# Mutating a minibinder against a Hyphomicrobiales DUF3085 protein

The target was a DUF3085 domain-containing protein from Hyphomicrobiales.

Target sequence: MTILQRNALEILIPGTTHVLERNGKEAYVYFGQDGTAHMLLDDGEARSGYWRLCDDGYVTDWDTGVTGDWILHHEENGIVYVGRQSGNRLRMIGVLFGNAKDLPRQAA

Starting binder sequence: SEADERRLREVRERYVGAGLTPEQTIRILQAYAEEQKGNPALFTRIVQVFADITDDPEFRERLEQVIDTLEWYGPLGMARLRAERAARQ

Predicted starting complex, target first:
């Protein structure tokens, strides 16, 4: 197990959409190169805010006042978002280039 | 494809021996990511060109992590992960 460091994150995060899975549903987070962030939850709820890199992860500040603070663990079975304070785990299932929040859903 | 192979040769010829720093390489790769957003497999191979070229072993390791991630989580990898989840349900 390793933790993705800033040099890798600078390639994998800006301008991409990460697809995350929990409990059989998918959420999308788009990281704009301009520092804006957009999330689409599996129930259709959308959030907007801002993001920035840390040395070993990223922080989001959502317009709702909620903050995300995530470390990306490169584990044997893939990459897992780990909440820096909570320890909550979200499994990554995809990295898409560009703002993919309009992607309709996972392939049926 | 032949166009992809030609592009890879062009990238290698342009940057081999250029003495790029990690920061310069990251900026170039970010531009290629935007250009190749419709062809993630080619982008992944472009990252491999820079991993081959760099003489900084720590930065090479970081580029190899990027390659692993893109191979695992690109469109084909994502389709496989979704299929595995469906099979377990």
């Amino acid at each position: 197990m390793t933790i993705l460091q800033r040099n890798a994150l600078e390639i994998l995060i800006p301008g991409t959409t990460h697809v995350l899975e929990r409990n059989g549903k998918e959420a999308y987070v788009y990281f704009g190169q301009d520092g804006t962030a957009h999330m689409l939850l599996d129930d259709g709820e959308a959030r907007s805010g801002y993001w920035r890199l840390c040395d070993d992860g990223y922080v989001t500040d959502w317009d709702t006042g909620v903050t995300g603070d995530w470390i990306l663990h490169h584990e044997e079975n893939g990459i897992v978002y780990v909440g820096r304070q909570s320890g909550n785990r979200l499994r990554m299932i995809g990295v898409l280039f560009g703002n993919a929040k309009d992607l309709p859903r996972q392939a049926a | 494809s032949e166009a992809d192979e030609r592009r890879l040769r062009e990238v290698r010829e342009r940057y081999v021996g250029a003495g790029l720093t990690p920061e310069q390489t990251i900026r170039i790769l970010q531009a290629y990511a935007e250009e190749q957003k419709g062809n993630p497999a080619l982008f992944t191979r472009i990252v491999q060109v820079f991993a081959d070229i760099t003489d900084d072993p720590e930065f090479r390791e970081r580029l190899e992590q990027v390659i692993d991630t893109l191979e695992w989580y690109g469109p084909l990898g994502m389709a496989r992960l979704r299929a595995e989840r469906a099979a377990r349900q």

All structures and effects on binding were computed by a model rather than measured.

## 1. p.Phe59Leu/p.Gln65Leu

In helix 4 of the starting binder, the first baseline, Phe59 rested against target Asn7, while Gln65 hydrogen-bonded to target Thr2 and touched Leu4. The mutant was predicted to bind far more weakly and was dropped. Leu65 reached target His74, but Leu59 found no lasting partner, perhaps because it was shorter than phenylalanine.

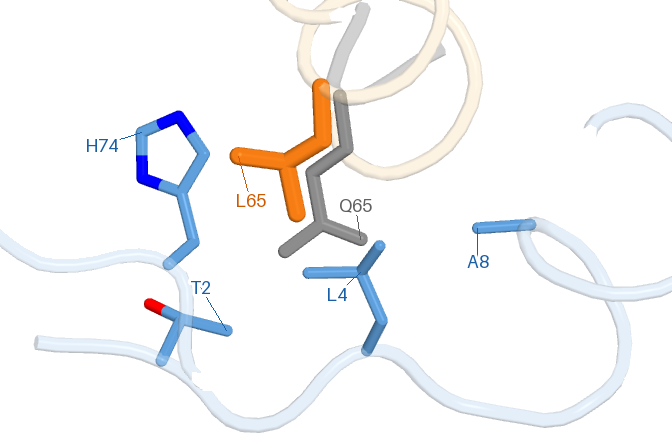
Binder p.Gln65Leu, with the old side chain gray, the new one orange, and target Thr2, Leu4, Ala8 and His74 blue. These views use one predicted model apiece and draw its polar contacts as dashes; the text counts only contacts that most of the models share.

## 2. p.Gln65Leu/p.Leu81Ile

The same Gln65 mutation was paired with one at Leu81, which touched target Ile93 from farther along helix 4. Predicted affinity was essentially unchanged, and the baseline stayed. Leu65 met target Leu4 and His74, and Ile81 remained on Ile93. Since Leu65 was tolerated here, losing Phe59 probably explained the previous result.

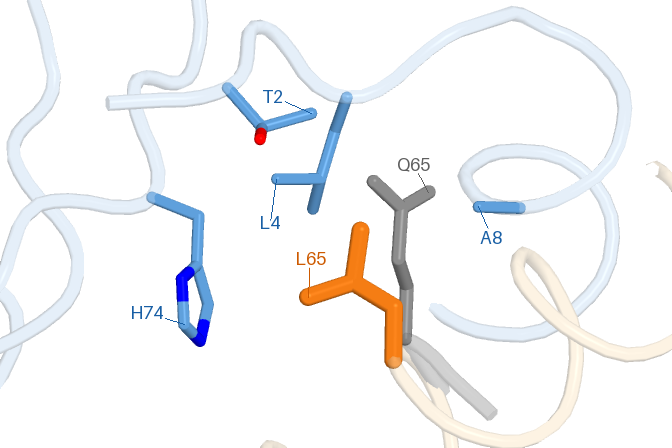
Binder p.Gln65Leu beside target Thr2, Leu4, Ala8 and His74.

## 3. p.Gln65Ser/p.Val66Leu

Gln65 was shortened, and its neighbor Val66, nestled among target Ala8, Ile11 and Leu12, was enlarged. The pair was computed to be strongly unfavorable and was discarded. The binder could no longer be placed reliably. Leucine may have crowded the target helix, though serine could also have contributed.

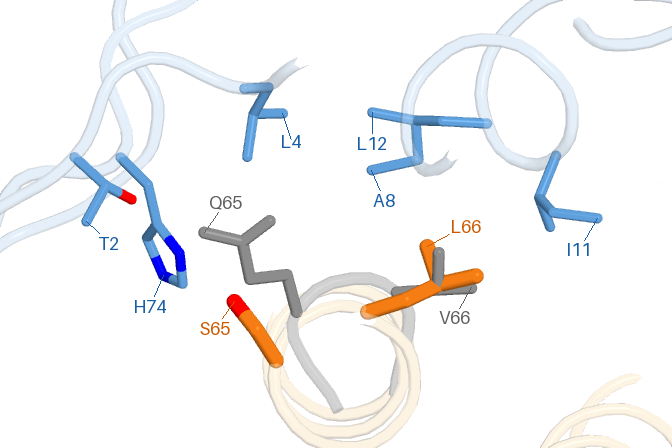
Binder p.Gln65Ser/p.Val66Leu with target Thr2, Leu4, Ala8, Ile11, Leu12 and His74.

## 4. p.Lys37Ile/p.Leu81Val

Lys37, in a binder loop, lay against target Phe97, and Leu81 against target Ile93. No appreciable change in affinity was predicted, so neither mutation was kept. Both new side chains retained those partners, suggesting that different aliphatic shapes could serve, although binder Tyr73 stopped packing against target Val95.

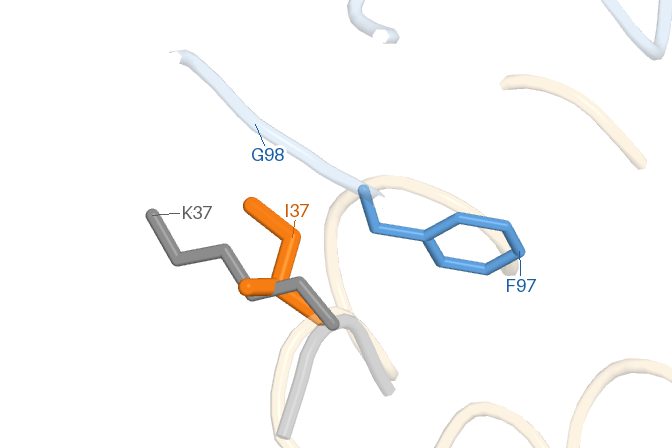
Binder p.Lys37Ile near target Phe97 and Gly98.

## 5. p.Phe59Tyr/p.Leu70Tyr

Tyrosines replaced Phe59, beside target Asn7, and Leu70, which bridged target Leu12 and Phe97 from helix 4. This was expected to reduce affinity sharply, and the baseline held. No dependable binding geometry emerged. A large ring with a polar tip plausibly fitted the hydrophobic site at position 70 poorly, but the two effects were not separated.

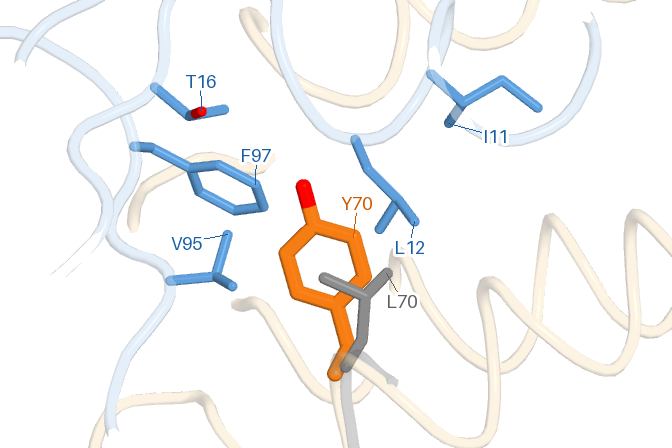
Binder p.Leu70Tyr among target Ile11, Leu12, Thr16, Val95 and Phe97.

## 6. p.Arg62Asp/p.Gln65Leu

Arg62 in helix 4 lay along target Gln5 and Asn7, one turn from Gln65 and its target partners Thr2 and Leu4. Predicted to bind more tightly, this mutant became the baseline. Asp62 hydrogen-bonded to target Asn7, Leu65 touched target His74, and binder Arg88 gained a salt bridge to target Glu21. A short carboxylate may have suited the asparagine amide better than arginine did, although Asp62 was never tested alone.

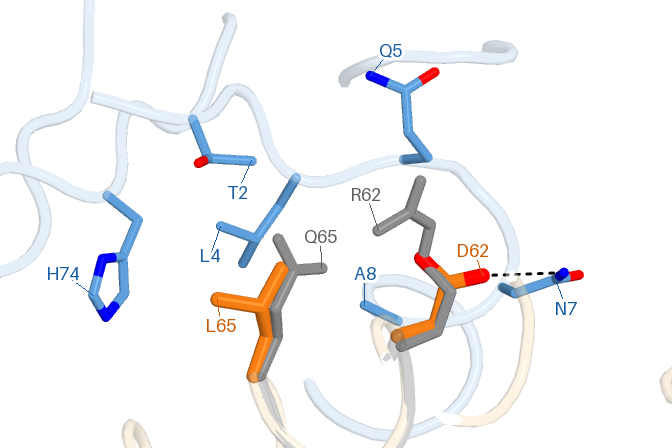
Binder p.Arg62Asp/p.Gln65Leu with target Thr2, Leu4, Gln5, Asn7 and His74.

## 7. p.Ile26Phe/p.Asp62Ala

Ile26 in helix 2 fitted against target Asn7, Glu10 and Ile11, while Asp62 bonded to the same asparagine. Replacing both was computed to be highly unfavorable, so they stayed. Phe26 and Ala62 kept the same neighbors, but the bond to Asn7 vanished, as did binder Gln30's to the Glu10 backbone. These losses may have outweighed a new hydrogen bond from binder Asp68 to target His74.

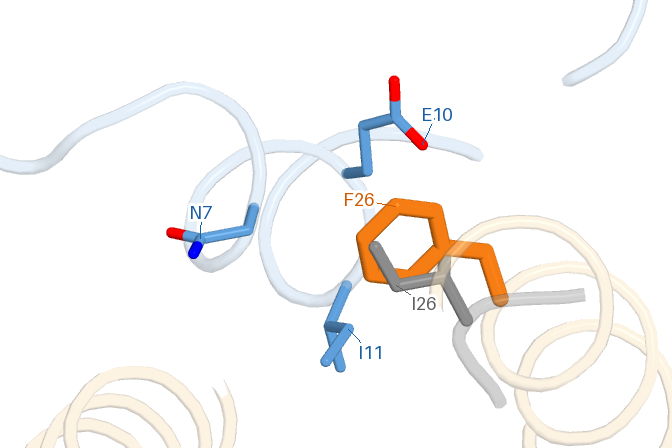
Binder p.Ile26Phe facing target Asn7, Glu10 and Ile11.

## 8. p.Phe43Val/p.Leu70Arg

Phe43 in helix 3 covered target Ile11 and Phe97, complementing Leu70 on target Leu12 and Phe97. Much weaker binding was predicted, and the mutant was set aside. Its position on the target was uncertain. Removing a ring and introducing a charge could each have disrupted this hydrophobic cluster.

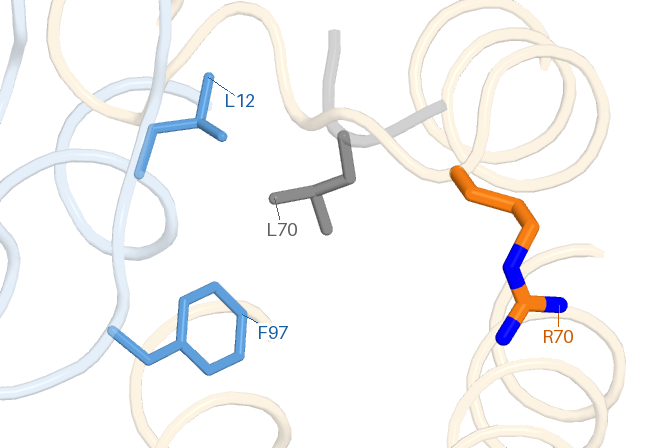
Binder p.Leu70Arg, overlaid on the baseline pose, with target Leu12 and Phe97.

## 9. p.Leu70Lys/p.Gly74Asn

Leu70, on target Leu12 and Phe97, was mutated together with Gly74, which grazed target Val95 a turn later. These mutations were expected to reduce affinity greatly and were rejected. Neither new residue held a contact, and the binder shifted: Leu65 reached target Leu4, but Tyr73 left target Gly78 and Ile79. Lysine was probably a poor substitute on a nonpolar surface, and asparagine may have lacked room.

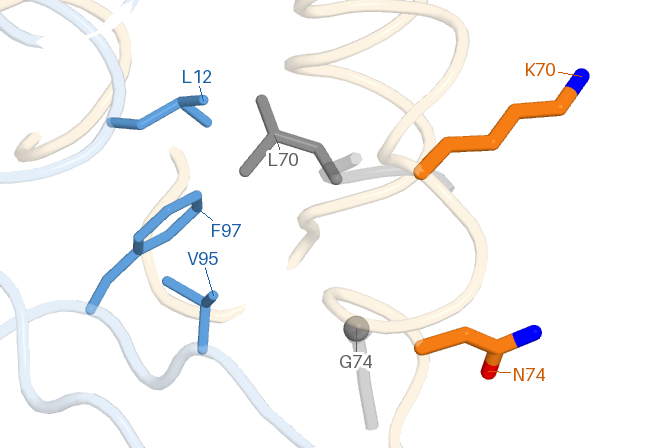
Binder p.Leu70Lys/p.Gly74Asn near target Leu12, Val95 and Phe97.

## 10. p.Ile26Glu/p.Gln30Thr

In helix 2, Ile26 touched target Asn7, Glu10 and Ile11, and Gln30 hydrogen-bonded to the backbone of that glutamate. The mutant was predicted to bind far more weakly, leaving the baseline in place. Without a trustworthy modelled complex, the cause remained open; repulsion between binder Glu26 and target Glu10 and threonine's short reach were both plausible.

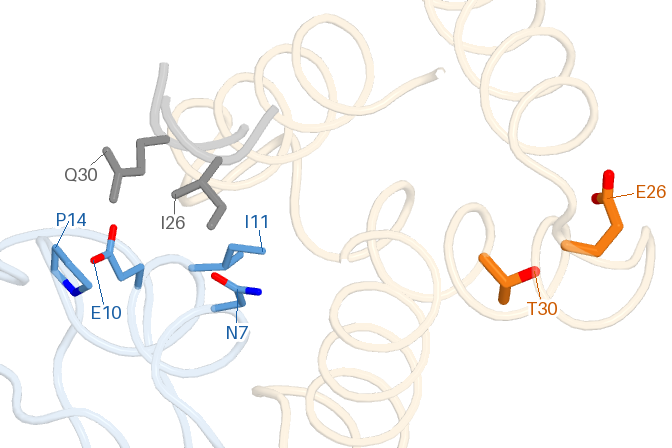
Binder p.Ile26Glu/p.Gln30Thr, superimposed on the baseline pose, with target Asn7, Glu10, Ile11 and Pro14.

## 11. p.Ile26Tyr

Ile26 was next changed alone, at its seat on the target helix. Tyrosine was computed to be very unfavorable and was not retained. It touched target Glu10 and Ile11 but no longer Asn7, and binder Tyr73 lost its hydrogen bond to the target Met92 backbone. The site seemed to prefer a compact aliphatic group, consistent with the mutants carrying phenylalanine or glutamate there.

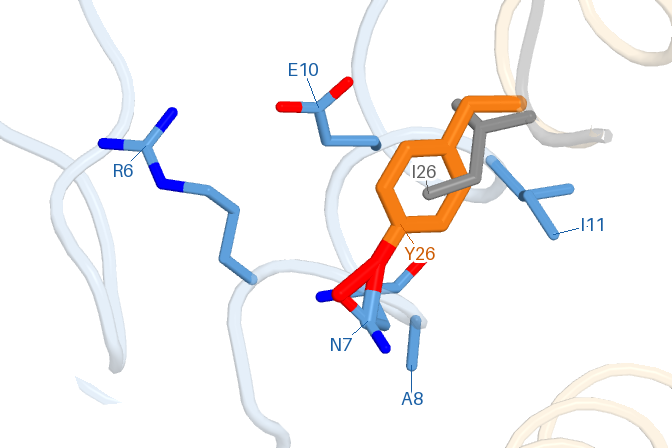
Binder p.Ile26Tyr alongside target Arg6, Asn7, Ala8, Glu10 and Ile11.

## 12. p.Trp72Arg/p.Arg82Ala

In helix 4, Trp72 skimmed target Asn77 and Gly78, while Arg82 formed a salt bridge with target Glu26 and a hydrogen bond with Tyr28. The combination was computed to be about neutral and was not adopted. Arg72 bonded to the target Glu76 backbone and binder Asp68 to target His74. These gains may have offset the loss of Arg82's interactions and some made by binder Tyr73, Leu81 and Arg85.

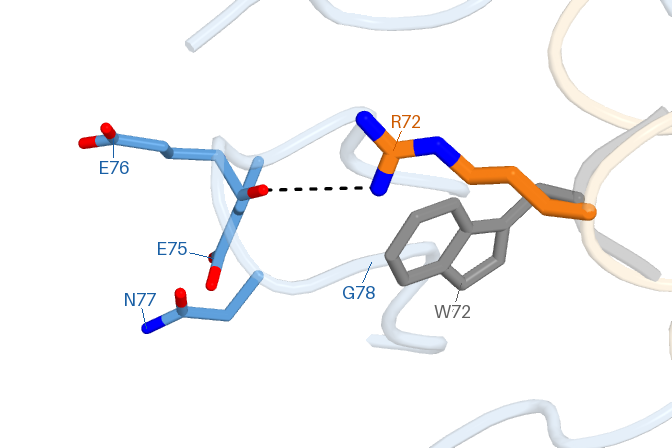
Binder p.Trp72Arg beside target Glu75, Glu76, Asn77 and Gly78.

## 13. p.Gly74Ala

Binder Gly74, within helix 4, made only glancing contact with target Val95. Alanine was expected to enhance affinity and joined the baseline. It scarcely touched Val95 either, so the benefit was probably indirect, perhaps through alanine's greater helix propensity. Binder Trp72 settled against target His74 and Gly78, and Asp68 bonded to that histidine, although other contacts, including Asp62's hydrogen bond to target Asn7, disappeared.

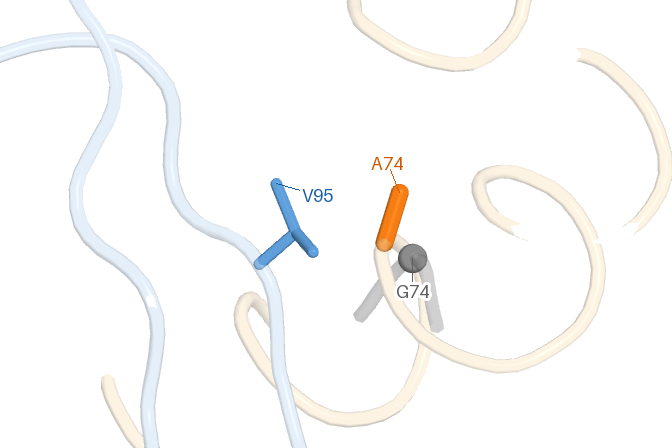
Binder p.Gly74Ala next to target Val95.

## 14. p.Leu65Trp/p.Gln89Tyr

Leu65 now contacted target Thr2, Leu4 and His74, whereas the binder's terminal Gln89 had no consistent partner. A large reduction in affinity was predicted, and the baseline stood. Trp65 kept the same neighbors and Tyr89 remained free, but binder Trp72 left target His74 and Ile79, and Tyr73 lost its bond to target Met92. The bulky indole at position 65 may have displaced helix 4.

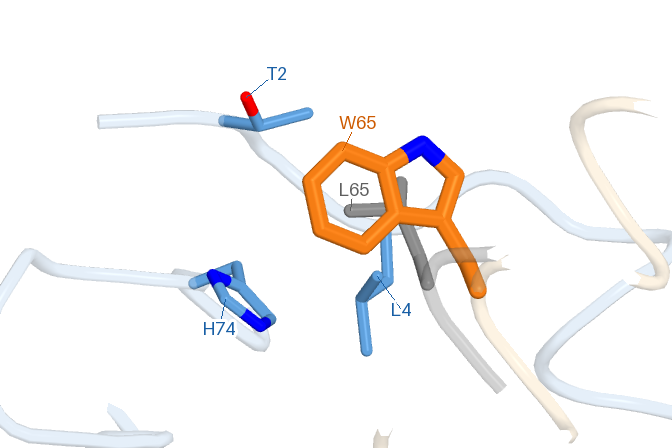
Binder p.Leu65Trp with target Thr2, Leu4 and His74.

## 15. p.Asp62Thr/p.Gly77Ser

Asp62 still touched target Asn7, and Gly77 in helix 4 brushed target Gly94, Val95 and Leu96. The mutant was predicted to bind about as tightly as the baseline, which was retained. Thr62 contacted target Asn7 and Ala8, and Ser77 bonded to the Val95 backbone. In a possibly even exchange, binder Tyr73 lost its backbone bond to that valine, and binder Phe59 and Asp68 also lost contacts.

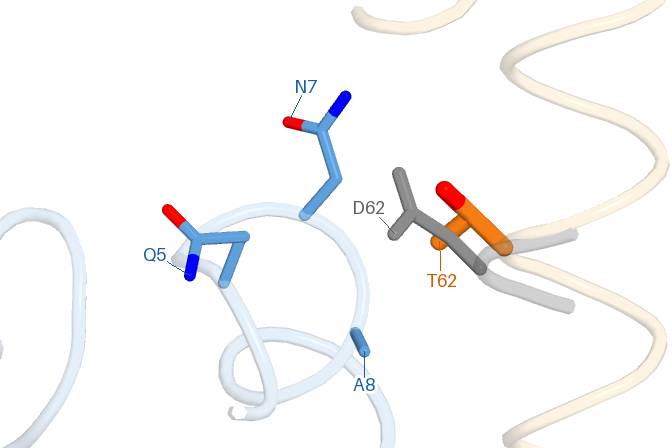
Binder p.Asp62Thr near target Gln5, Asn7 and Ala8.

## 16. p.Val66Phe/p.Tyr73Val

Val66 sat among target Ala8, Ile11 and Leu12. Tyr73 lay across target Ile79 and Met92 through Val95, hydrogen-bonding to the backbones of Ile79, Met92 and Val95. The mutations were computed to be severely unfavorable and were abandoned. No credible bound arrangement remained, possibly because phenylalanine overfilled one site while valine left the other largely empty.

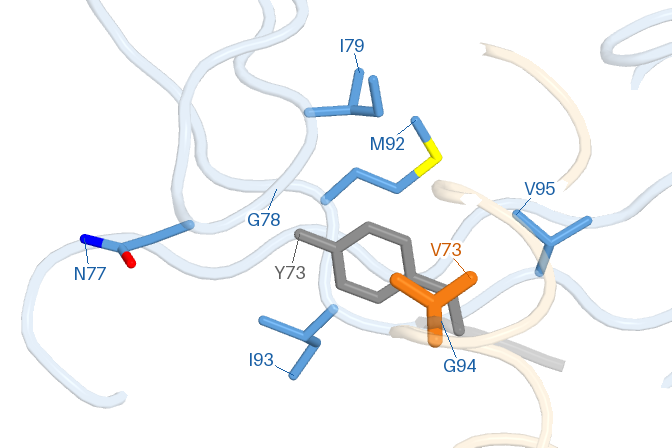
Binder p.Tyr73Val with target Asn77 through Ile79 and Met92 through Val95.

## 17. p.Lys37Arg/p.Trp72Arg

Lys37 leaned on target Phe97, and Trp72 on target His74, Asn77, Gly78 and Ile79. With both arginines, the binder was predicted to bind more tightly and became the baseline. Arg37 stayed on Phe97, Arg72 touched only Gly78, and binder Thr69 lost contact with target Ile79. The contacts did not explain the gain, although arginine's flat, charged end can interact well with an aromatic ring.

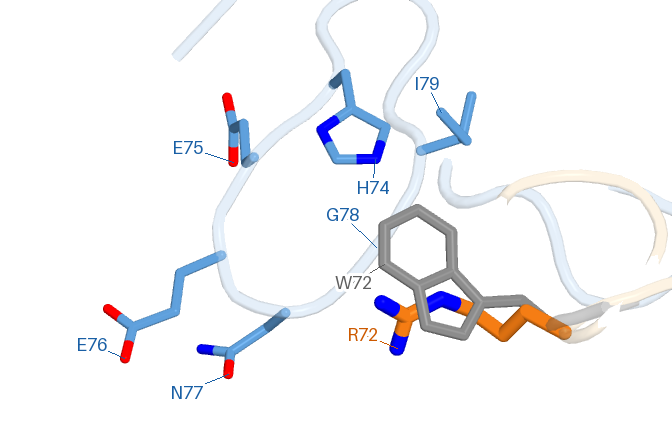
Binder p.Trp72Arg beside target His74 through Ile79.

## 18. p.Gln36Val

Gln36, at the end of helix 2, only just reached target Phe97. Valine was expected to leave affinity much the same and was not kept. It made no persistent contact, suggesting a peripheral position, though binder Arg72 gained a hydrogen bond to the target Asn77 backbone.

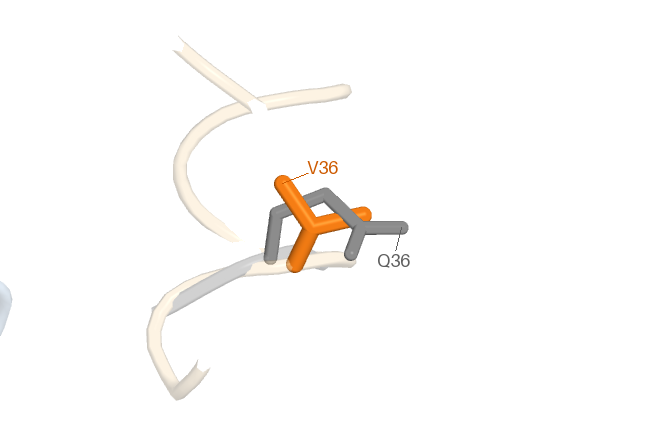
Binder p.Gln36Val, with no target residue close enough to be drawn.

## What the predictions favored

The best design was mutant 17, carrying p.Lys37Arg/p.Arg62Asp/p.Gln65Leu/p.Trp72Arg/p.Gly74Ala. It was predicted to bind far more tightly than the starting binder, through a confidently modelled interface.

Final binder sequence: SEADERRLREVRERYVGAGLTPEQTIRILQAYAEEQRGNPALFTRIVQVFADITDDPEFREDLELVIDTLERYAPLGMARLRAERAARQ

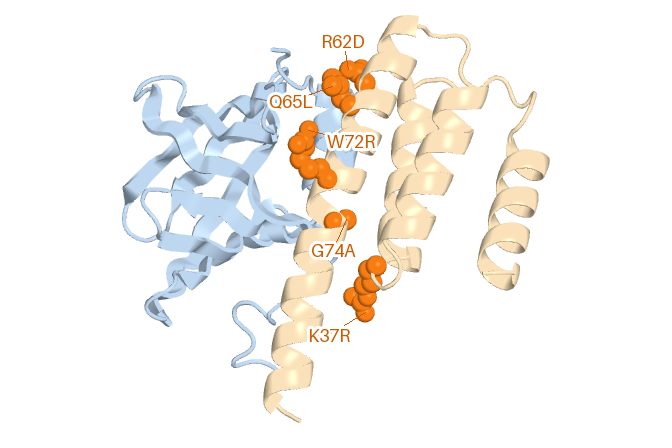
The final complex, with the target pale blue, the binder pale orange, and side chains that differ from the start as orange spheres.

The predictions favored closely fitted hydrophobic coverage of target Ala8, Ile11, Leu12 and Phe97, supplied by the binder's aliphatic Ile26, Val66 and Leu70 and aromatic Phe43. Binder Tyr73 added ring packing and hydrogen bonding on the target strands, Phe59 covered target Asn7, and Gln30 bonded to the target Glu10 backbone. Of these binder positions, only 26 was mutated alone, so the other preferences were less certain.

Around that core, the favored binder had a short polar residue at 62 facing target Asn7, leucine at 65 against target His74, helix-forming alanine at 74, and arginines at 37 and 72 together. Binder positions 36, 77, 81 and 82 appeared more tolerant.

The predictions argued against added bulk at binder positions 26, 65, 66 and 70, charge at 26 or 70, and loss of the rings at 43, 59 and 73. They favored preserving the size and hydrophobic character of the core while adjusting its rim and supporting helix.